Scientist: The target is a bacterial transcriptional regulator of the PadR family, with this sequence: MPKGESLGEFEHLVLLAVLRLGPDSYGMRVRREIAERTGRDVTIGAVYATLDRLAAKGLVTSTLSDPTPERGGRAKRSFRLTGAGSEALNRAQHDLASMVEGLVIPDPGAAR

The starting minibinder is: SSDDEVDEFFTRLPLASIEFARRHPRGPSRREIKRFVREFDREAGRIERLSRREVRPLASASLLVAAVLRAAA

Modelled complex:
Amino acid sequence: MPKGESLGEFEHLVLLAVLRLGPDSYGMRVRREIAERTGRDVTIGAVYATLDRLAAKGLVTSTLSDPTPERGGRAKRSFRLTGAGSEALNRAQHDLASMVEGLVIPDPGAAR
Amino acid sequence: SSDDEVDEFFTRLPLASIEFARRHPRGPSRREIKRFVREFDREAGRIERLSRREVRPLASASLLVAAVLRAAA
Repeated sequence: MPKGESLGEFEHLVLLAVLRLGPDSYGMRVRREIAERTGRDVTIGAVYATLDRLAAKGLVTSTLSDPTPERGGRAKRSFRLTGAGSEALNRAQHDLASMVEGLVIPDPGAAR
Repeated sequence: SSDDEVDEFFTRLPLASIEFARRHPRGPSRREIKRFVREFDREAGRIERLSRREVRPLASASLLVAAVLRAAA
């Protein structure tokens, strides 16, 4: 990744979802994965915009599914991490691990 | 499936945009842009509804709770 540019929080989540889903990394699956795991209200438009942005950055790549008679000849894109995407994810995970070391995050709403 | 239709739409949209740009090498007119957008806007509305089918909106959950409370009265 270029110097001075890091993964946005949602980009980080999308990369993790792509890694989790493997060959099934279609945008709707990515959306569902993030929504179910985090409870966030995630729109399909935001997911695809982020995937396209990550692709423009070289962090993911896409493959067209083979059109089949069952799908009426329509293609879908599945996504996967590139080497650069893997590296960006590893760096983000390492940075977070370094910053949380030895911390206990206070419970929200707990008495002071 | 509904998921397939949504994912196919988001594959077709960028391809259609590239083709639209190719057909207007000196740039599309405002009218041409409006027509292109309108065609996809109608489909986008349907696609958005399909993408939300398995998610219960907070408003729907609230209405369900209210209906249960009314039935219990």

All structures and effects on binding here are computed predictions, untested by experiment.

Would the mutant with aspartate in place of the binder's Phe10 bind more weakly than the starting design, or more strongly?

Colleague: Much more weakly, by prediction. Phe10, in the first helix, rests against the target's Ile44, Gly45 and Tyr48, and its backbone hydrogen-bonds to the target's Arg77. With aspartate, no reliable binding arrangement emerges. A small, charged group probably suits this largely nonpolar patch poorly. The starting sequence remains the working design.

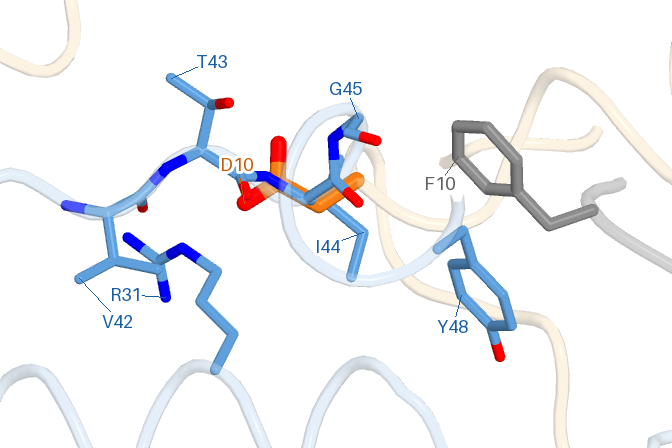
Aspartate (orange) in place of Phe10 (gray), overlaid on the earlier pose, with target residues in blue, including Ile44, Gly45 and Tyr48. These views use one predicted model apiece and draw its polar contacts as dashes; only those that persist from model to model count as bonds in the text.

Scientist: Evaluate the effect on affinity of leucine in place of the binder's Pro57.

Colleague: Predicted affinity increases, and Leu57 enters the working design. Neither residue makes a lasting contact with the target, but the binder shifts and its Ser51 leaves the target's Ile44. Proline lacks the backbone hydrogen that helices use for bonding, so leucine may help by steadying or reshaping the third helix.

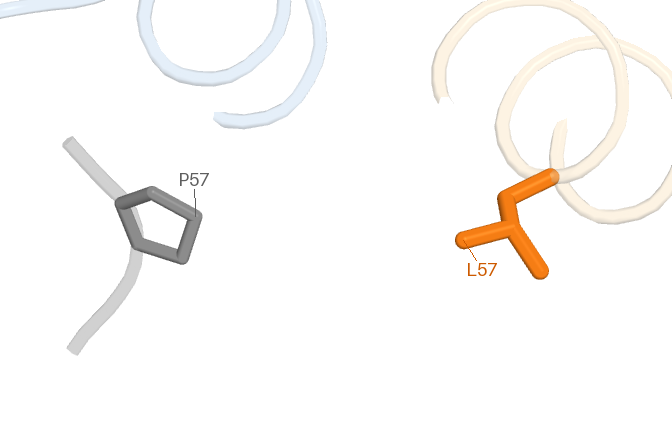
Leucine in place of Pro57, with the old binder overlaid on the new pose and no target residue near enough to draw.

Scientist: What would you expect glutamate in place of the binder's Asp7 to do to binding, if anything?

Colleague: I would expect it to weaken binding greatly, so Asp7 stays. From the first helix, aspartate hydrogen-bonds to the target's Tyr48 and Met28 backbone while lying against Met28 and Lys76. The mutant cannot be placed on the target with confidence. Since the charge is unchanged, glutamate's extra carbon probably spoils the geometry of those bonds.

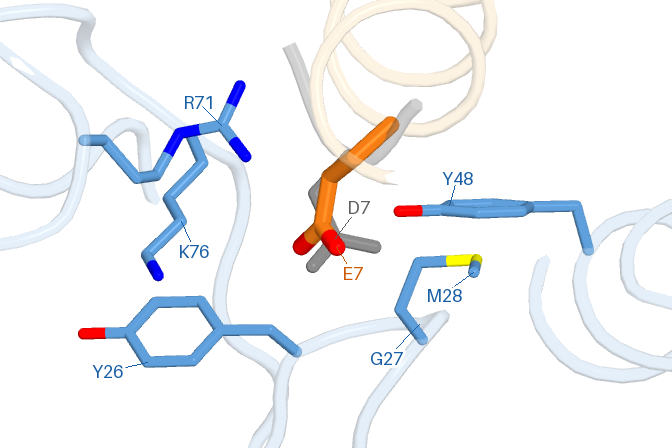
Glutamate in place of Asp7, with target residues including Gly27, Met28, Tyr48 and Lys76.

Scientist: What happens to affinity with glutamine in place of the binder's Phe10?

Colleague: Predicted affinity falls sharply, and the mutation is dropped. In the working design, the ring lies against the target's Ile44 and Tyr48, whereas glutamine gives no dependable complex. Glutamine is neutral, which suggests that aspartate's charge is not the whole trouble and that losing the large nonpolar ring matters.

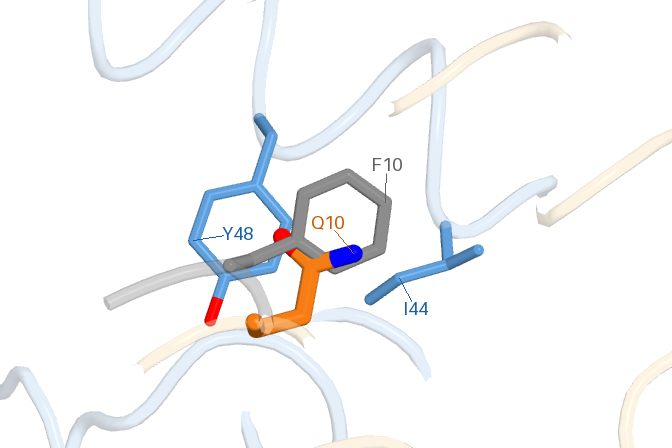
Glutamine in place of Phe10, beside the target's Ile44 and Tyr48.

Scientist: Would tryptophan in place of the binder's Thr11 make binding weaker than in the working design, or stronger?

Colleague: Weaker, the prediction says, so Thr11 is kept. This first-helix threonine touches the target's Ala75, Lys76 and Arg77 and hydrogen-bonds to the Arg77 backbone. Tryptophan reaches the target's Tyr48 and Leu64, gives up Lys76, and bonds to the Ala75 backbone instead.

Its neighbors adjust too. The binder's Glu5 meets the target's Arg74, and its Asp7 trades packing against the target's Lys76 for Tyr26 and Tyr48. The binder's Val6 leaves the target's Ile44, and Phe10 loses its backbone bond to the target's Arg77. The added contacts apparently do not repay the disturbed fit.

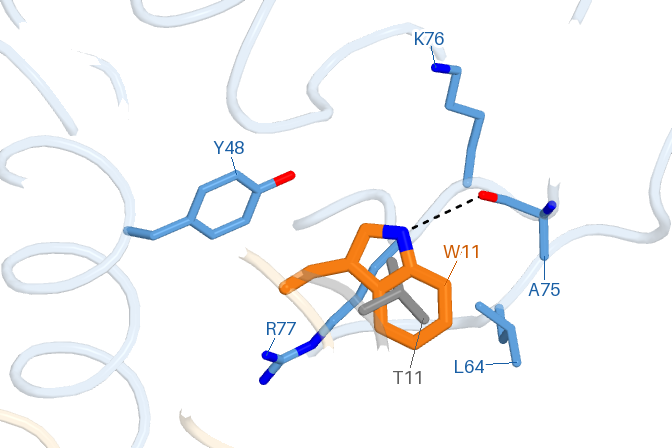
Tryptophan in place of Thr11, among the target's Tyr48, Leu64, Ala75, Lys76 and Arg77.

Scientist: How do you assess the effect on affinity of valine in place of the binder's Phe10?

Colleague: Computed affinity decreases steeply, and the working design stands. The ring's contacts with the target's Ile44 and Tyr48 give way to an uncertain placement of the binder. Being hydrophobic seems insufficient, perhaps because valine is too short to cover both residues.

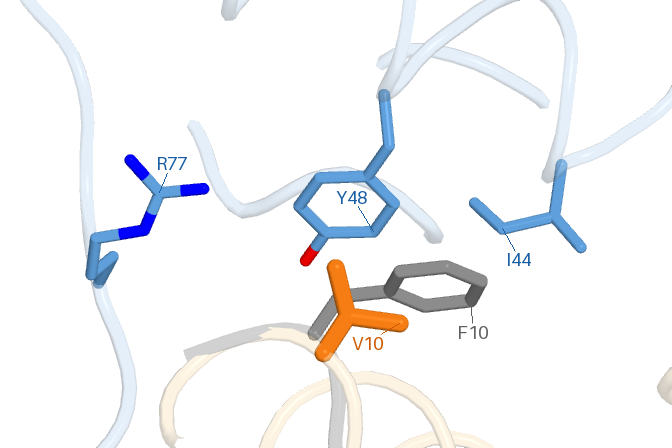
Valine in place of Phe10, with the target's Ile44, Tyr48 and Arg77.

Scientist: With Leu57 now present, what would you expect from aspartate in place of the binder's Phe10?

Colleague: Far weaker predicted binding again, so it is not adopted. Without the ring against the target's Ile44 and Tyr48, there is still no convincing complex. Whatever Leu57 contributes, it does not compensate for this mutation.

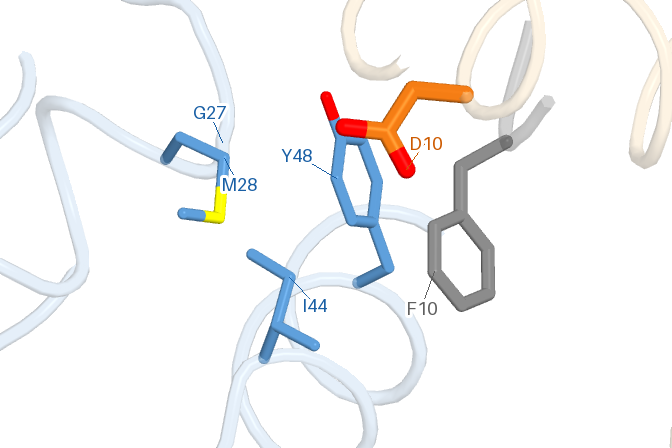
Aspartate in place of Phe10, overlaid on the earlier pose, with the target's Gly27, Met28, Ile44 and Tyr48.

Scientist: What happens to affinity when the binder has glycine in place of Phe10?

Colleague: Modeled affinity falls a long way, and Phe10 remains. Glycine preserves the backbone hydrogen bond to the target's Arg77, but the packing against Ile44 and Tyr48 disappears, and the binder's Thr11 loses touch with the target's Ala75. The backbone bond therefore appears insufficient without the ring. Glycine may also loosen the helix.

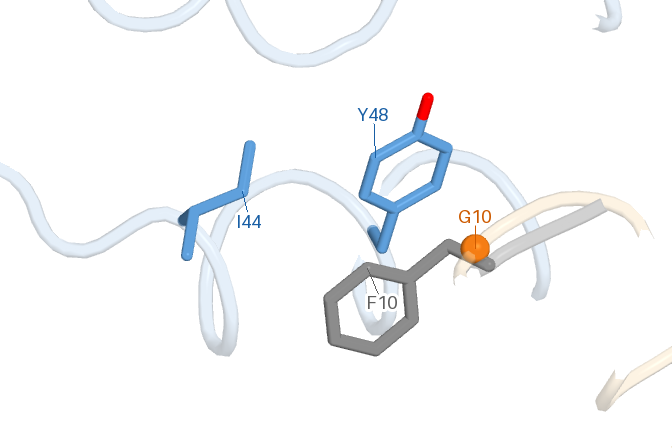
Glycine in place of Phe10, beside the target's Ile44 and Tyr48.

Scientist: Would the mutant with tryptophan in place of the binder's Arg12 bind more weakly or more strongly?

Colleague: Much more strongly, by prediction, and Trp12 joins Leu57 in the working design. Arg12, in the first helix, sits near the target's Arg74, so replacing it plausibly relieves repulsion between positive charges. Tryptophan itself has no persistent target contact.

Elsewhere, the binder's Leu58 now meets the target's Ile44, which may help. The binder's Arg46 also comes to rest against the target's Arg74, creating another like-charge pair, so charge relief is probably only part of the explanation.

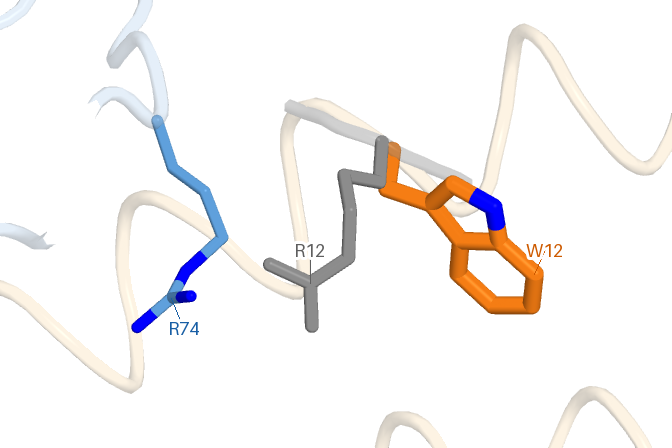
Tryptophan in place of Arg12, with the target's Arg74.

Scientist: Evaluate asparagine in place of the binder's Arg56.

Colleague: Predicted affinity decreases greatly, so Arg56 is retained. Neither side chain engages the target steadily, yet two neighbors in the binder's third helix lose their hold: Leu58 on the target's Ile44, and Ala61 on its Gly45. Asparagine favors helices less than arginine does and may unsettle this stretch.

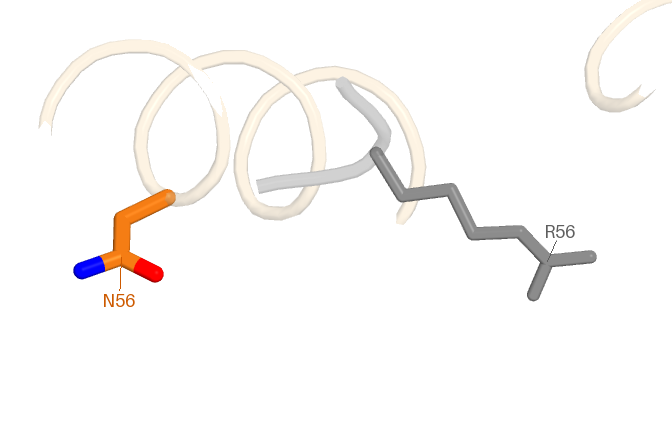
Asparagine in place of Arg56, with the old binder overlaid on the new pose and no target residue near enough to draw.

Scientist: Tell me what you would expect threonine in place of the binder's Val6 to do to binding.

Colleague: It is predicted to weaken it severely, and valine stays. Both side chains reach from the first helix to the target's Met28 and Ile44, though the mutant loses the contact between its Leu58 and that same Ile44. Threonine has nearly valine's shape but swaps a methyl for a hydroxyl, which is probably costly to bury against two nonpolar residues.

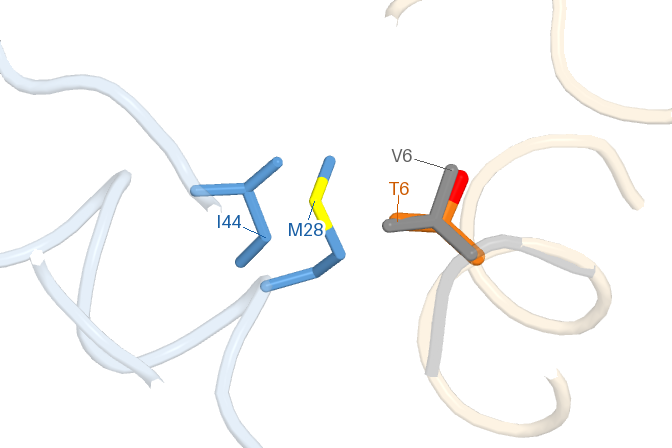
Threonine in place of Val6, with the target's Met28 and Ile44.

Scientist: What happens to affinity with glutamine in place of the binder's Arg53?

Colleague: Computed affinity holds about steady, and the working design keeps Arg53. This third-helix position has no consistent contact with the target before or after, so its charge seems to matter little.

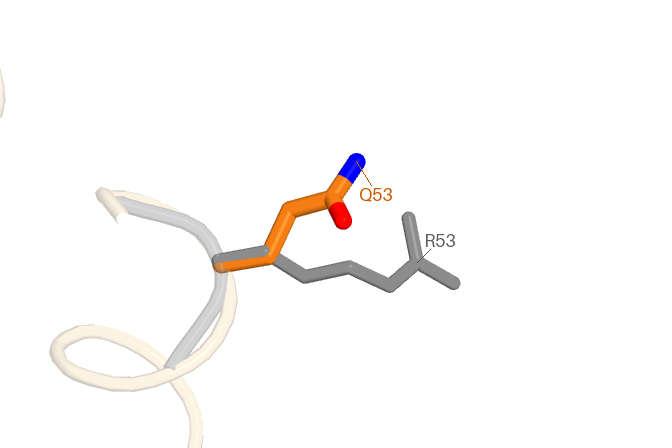
Glutamine in place of Arg53, with no target residue close enough to show.

Scientist: Would serine in place of the binder's Ala44 give weaker binding, or stronger?

Colleague: Far weaker binding is predicted, so the mutation is set aside. Neither residue at this second-helix position touches the target steadily, and the contacts do not explain the result. Serine, being more polar and less suited to a helix, might disturb the binder's own fold.

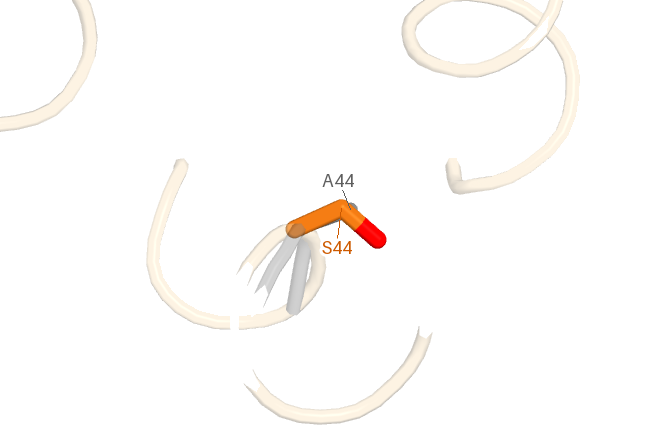
Serine in place of Ala44, with no target residue close enough to show.

Scientist: Assess the effect on affinity of leucine in place of the binder's Phe10.

Colleague: Expected affinity decreases sharply, leaving the working design unchanged. Where phenylalanine settles against the target's Ile44 and Tyr48, leucine yields no trustworthy pose. Even a sizable hydrophobic side chain falls short, which, together with the other mutants here, suggests that the flat aromatic shape matters.

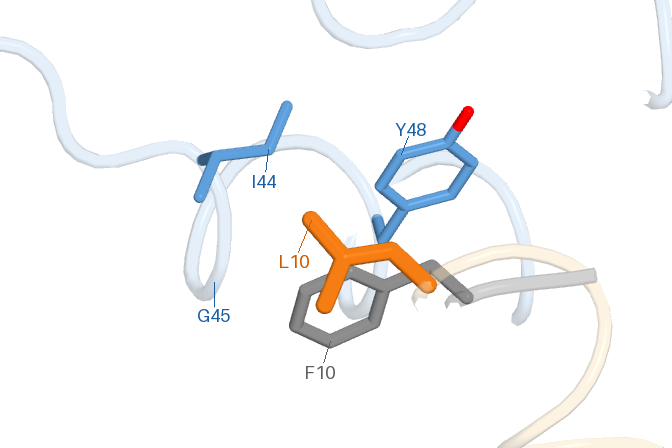
Leucine in place of Phe10, overlaid on the earlier pose, with the target's Ile44, Gly45 and Tyr48.

Scientist: What, if anything, would you expect leucine in place of the binder's Glu8 to do?

Colleague: I would expect much weaker binding, so Glu8 is kept. This first-helix glutamate lies against the target's Arg71 and Arg74 and forms a salt bridge with Arg71. Leucine touches both, plus Ala75 and Lys76, and the binder's Trp12 gains a hydrogen bond to the target's Ala75 backbone.

However, the salt bridge is gone, and the binder's Arg46, Leu58 and Ala61 lose their packing against the target's Arg74, Ile44 and Gly45, respectively. This positively charged loop seems to prefer an opposite charge to extra nonpolar contact.

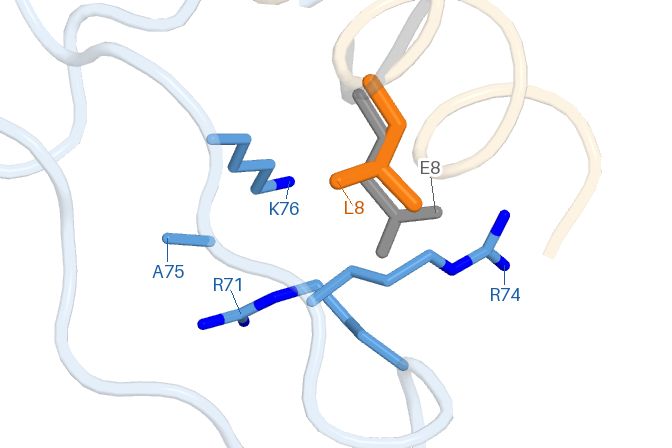
Leucine in place of Glu8, with the target's Arg71, Arg74, Ala75 and Lys76.

Scientist: What happens to affinity when the binder carries glutamate in place of Ala61?

Colleague: Predicted affinity is roughly unchanged, and the mutation is not carried forward. Alanine, in the third helix, touches the target's Gly45. Glutamate adds the neighboring Ala46, and the binder's Leu58 also reaches Gly45. There seems to be room for a longer side chain, but its charge finds no partner.

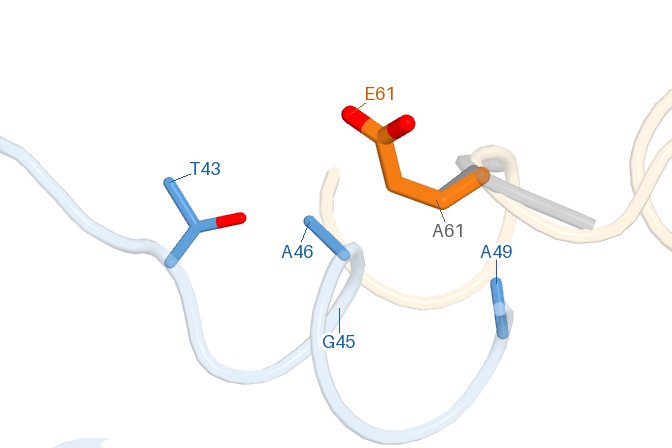
Glutamate in place of Ala61, with the target's Thr43, Gly45, Ala46 and Ala49.

Scientist: Would the mutant with aspartate in place of the binder's Glu8 bind more weakly than the working design, or more strongly?

Colleague: Much more weakly, according to the prediction, so glutamate stays. Aspartate still touches the target's Arg74 but loses both packing and the salt bridge with Arg71. The binder's Arg46, Leu58 and Ala61 lose the same contacts as with leucine here. Negative charge apparently needs enough reach to pair with the target's Arg71.

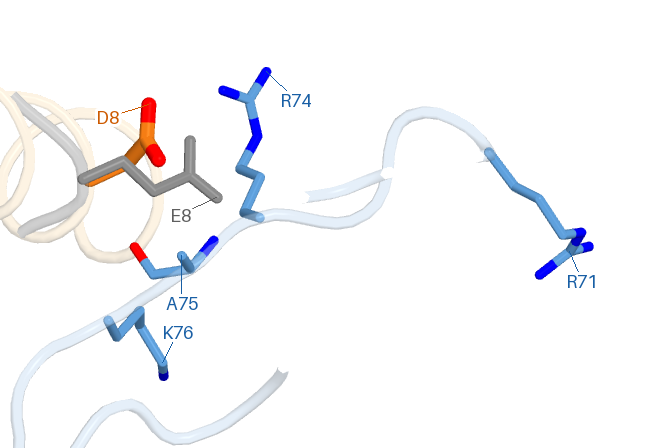
Aspartate in place of Glu8, with the target's Arg71, Arg74, Ala75 and Lys76.

Scientist: Which design comes out best overall?

Colleague: The one with leucine in place of Pro57 and tryptophan in place of Arg12. It is predicted to bind far better than the starting design, and its interface is modeled with confidence.

Its sequence is: SSDDEVDEFFTWLPLASIEFARRHPRGPSRREIKRFVREFDREAGRIERLSRREVRLLASASLLVAAVLRAAA

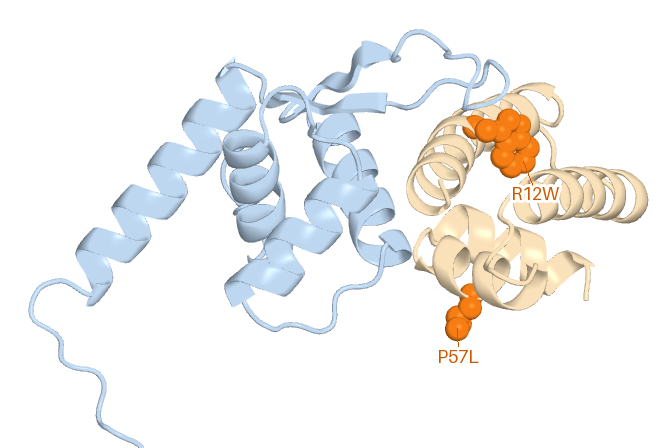
The whole final complex, with the target in pale blue, the binder in pale orange, and the binder's Trp12 and Leu57 side chains as orange spheres.

Scientist: What does this target want from a binder?

Colleague: The predictions favor an interface carried mainly by the binder's first helix, with closely fitted side chains. Aromatic Phe10 covers the target's Ile44 and Tyr48, and nonpolar Val6 meets its Met28 and Ile44. The short acid Asp7 bonds to the target's Tyr48 and Met28 backbone, the longer Glu8 reaches its Arg71, and compact Thr11 bonds to its Arg77 backbone. The binder's Asp3 and Asp4 add salt bridges to the target's Arg32 and Lys76, although no mutant tests them. From the third helix, Leu58 and Ala61 rest against the target's Ile44 and Gly45.

Away from direct contact, the predictions favor tryptophan over arginine at binder position 12, leucine over proline at 57, and keeping Ala44 and Arg56, possibly for charge balance and well-formed helices. They argue against removing the ring at 10, adding polarity at 6, putting a bulky residue at 11, dropping the charge at 8, or treating aspartate and glutamate as interchangeable at 7 and 8.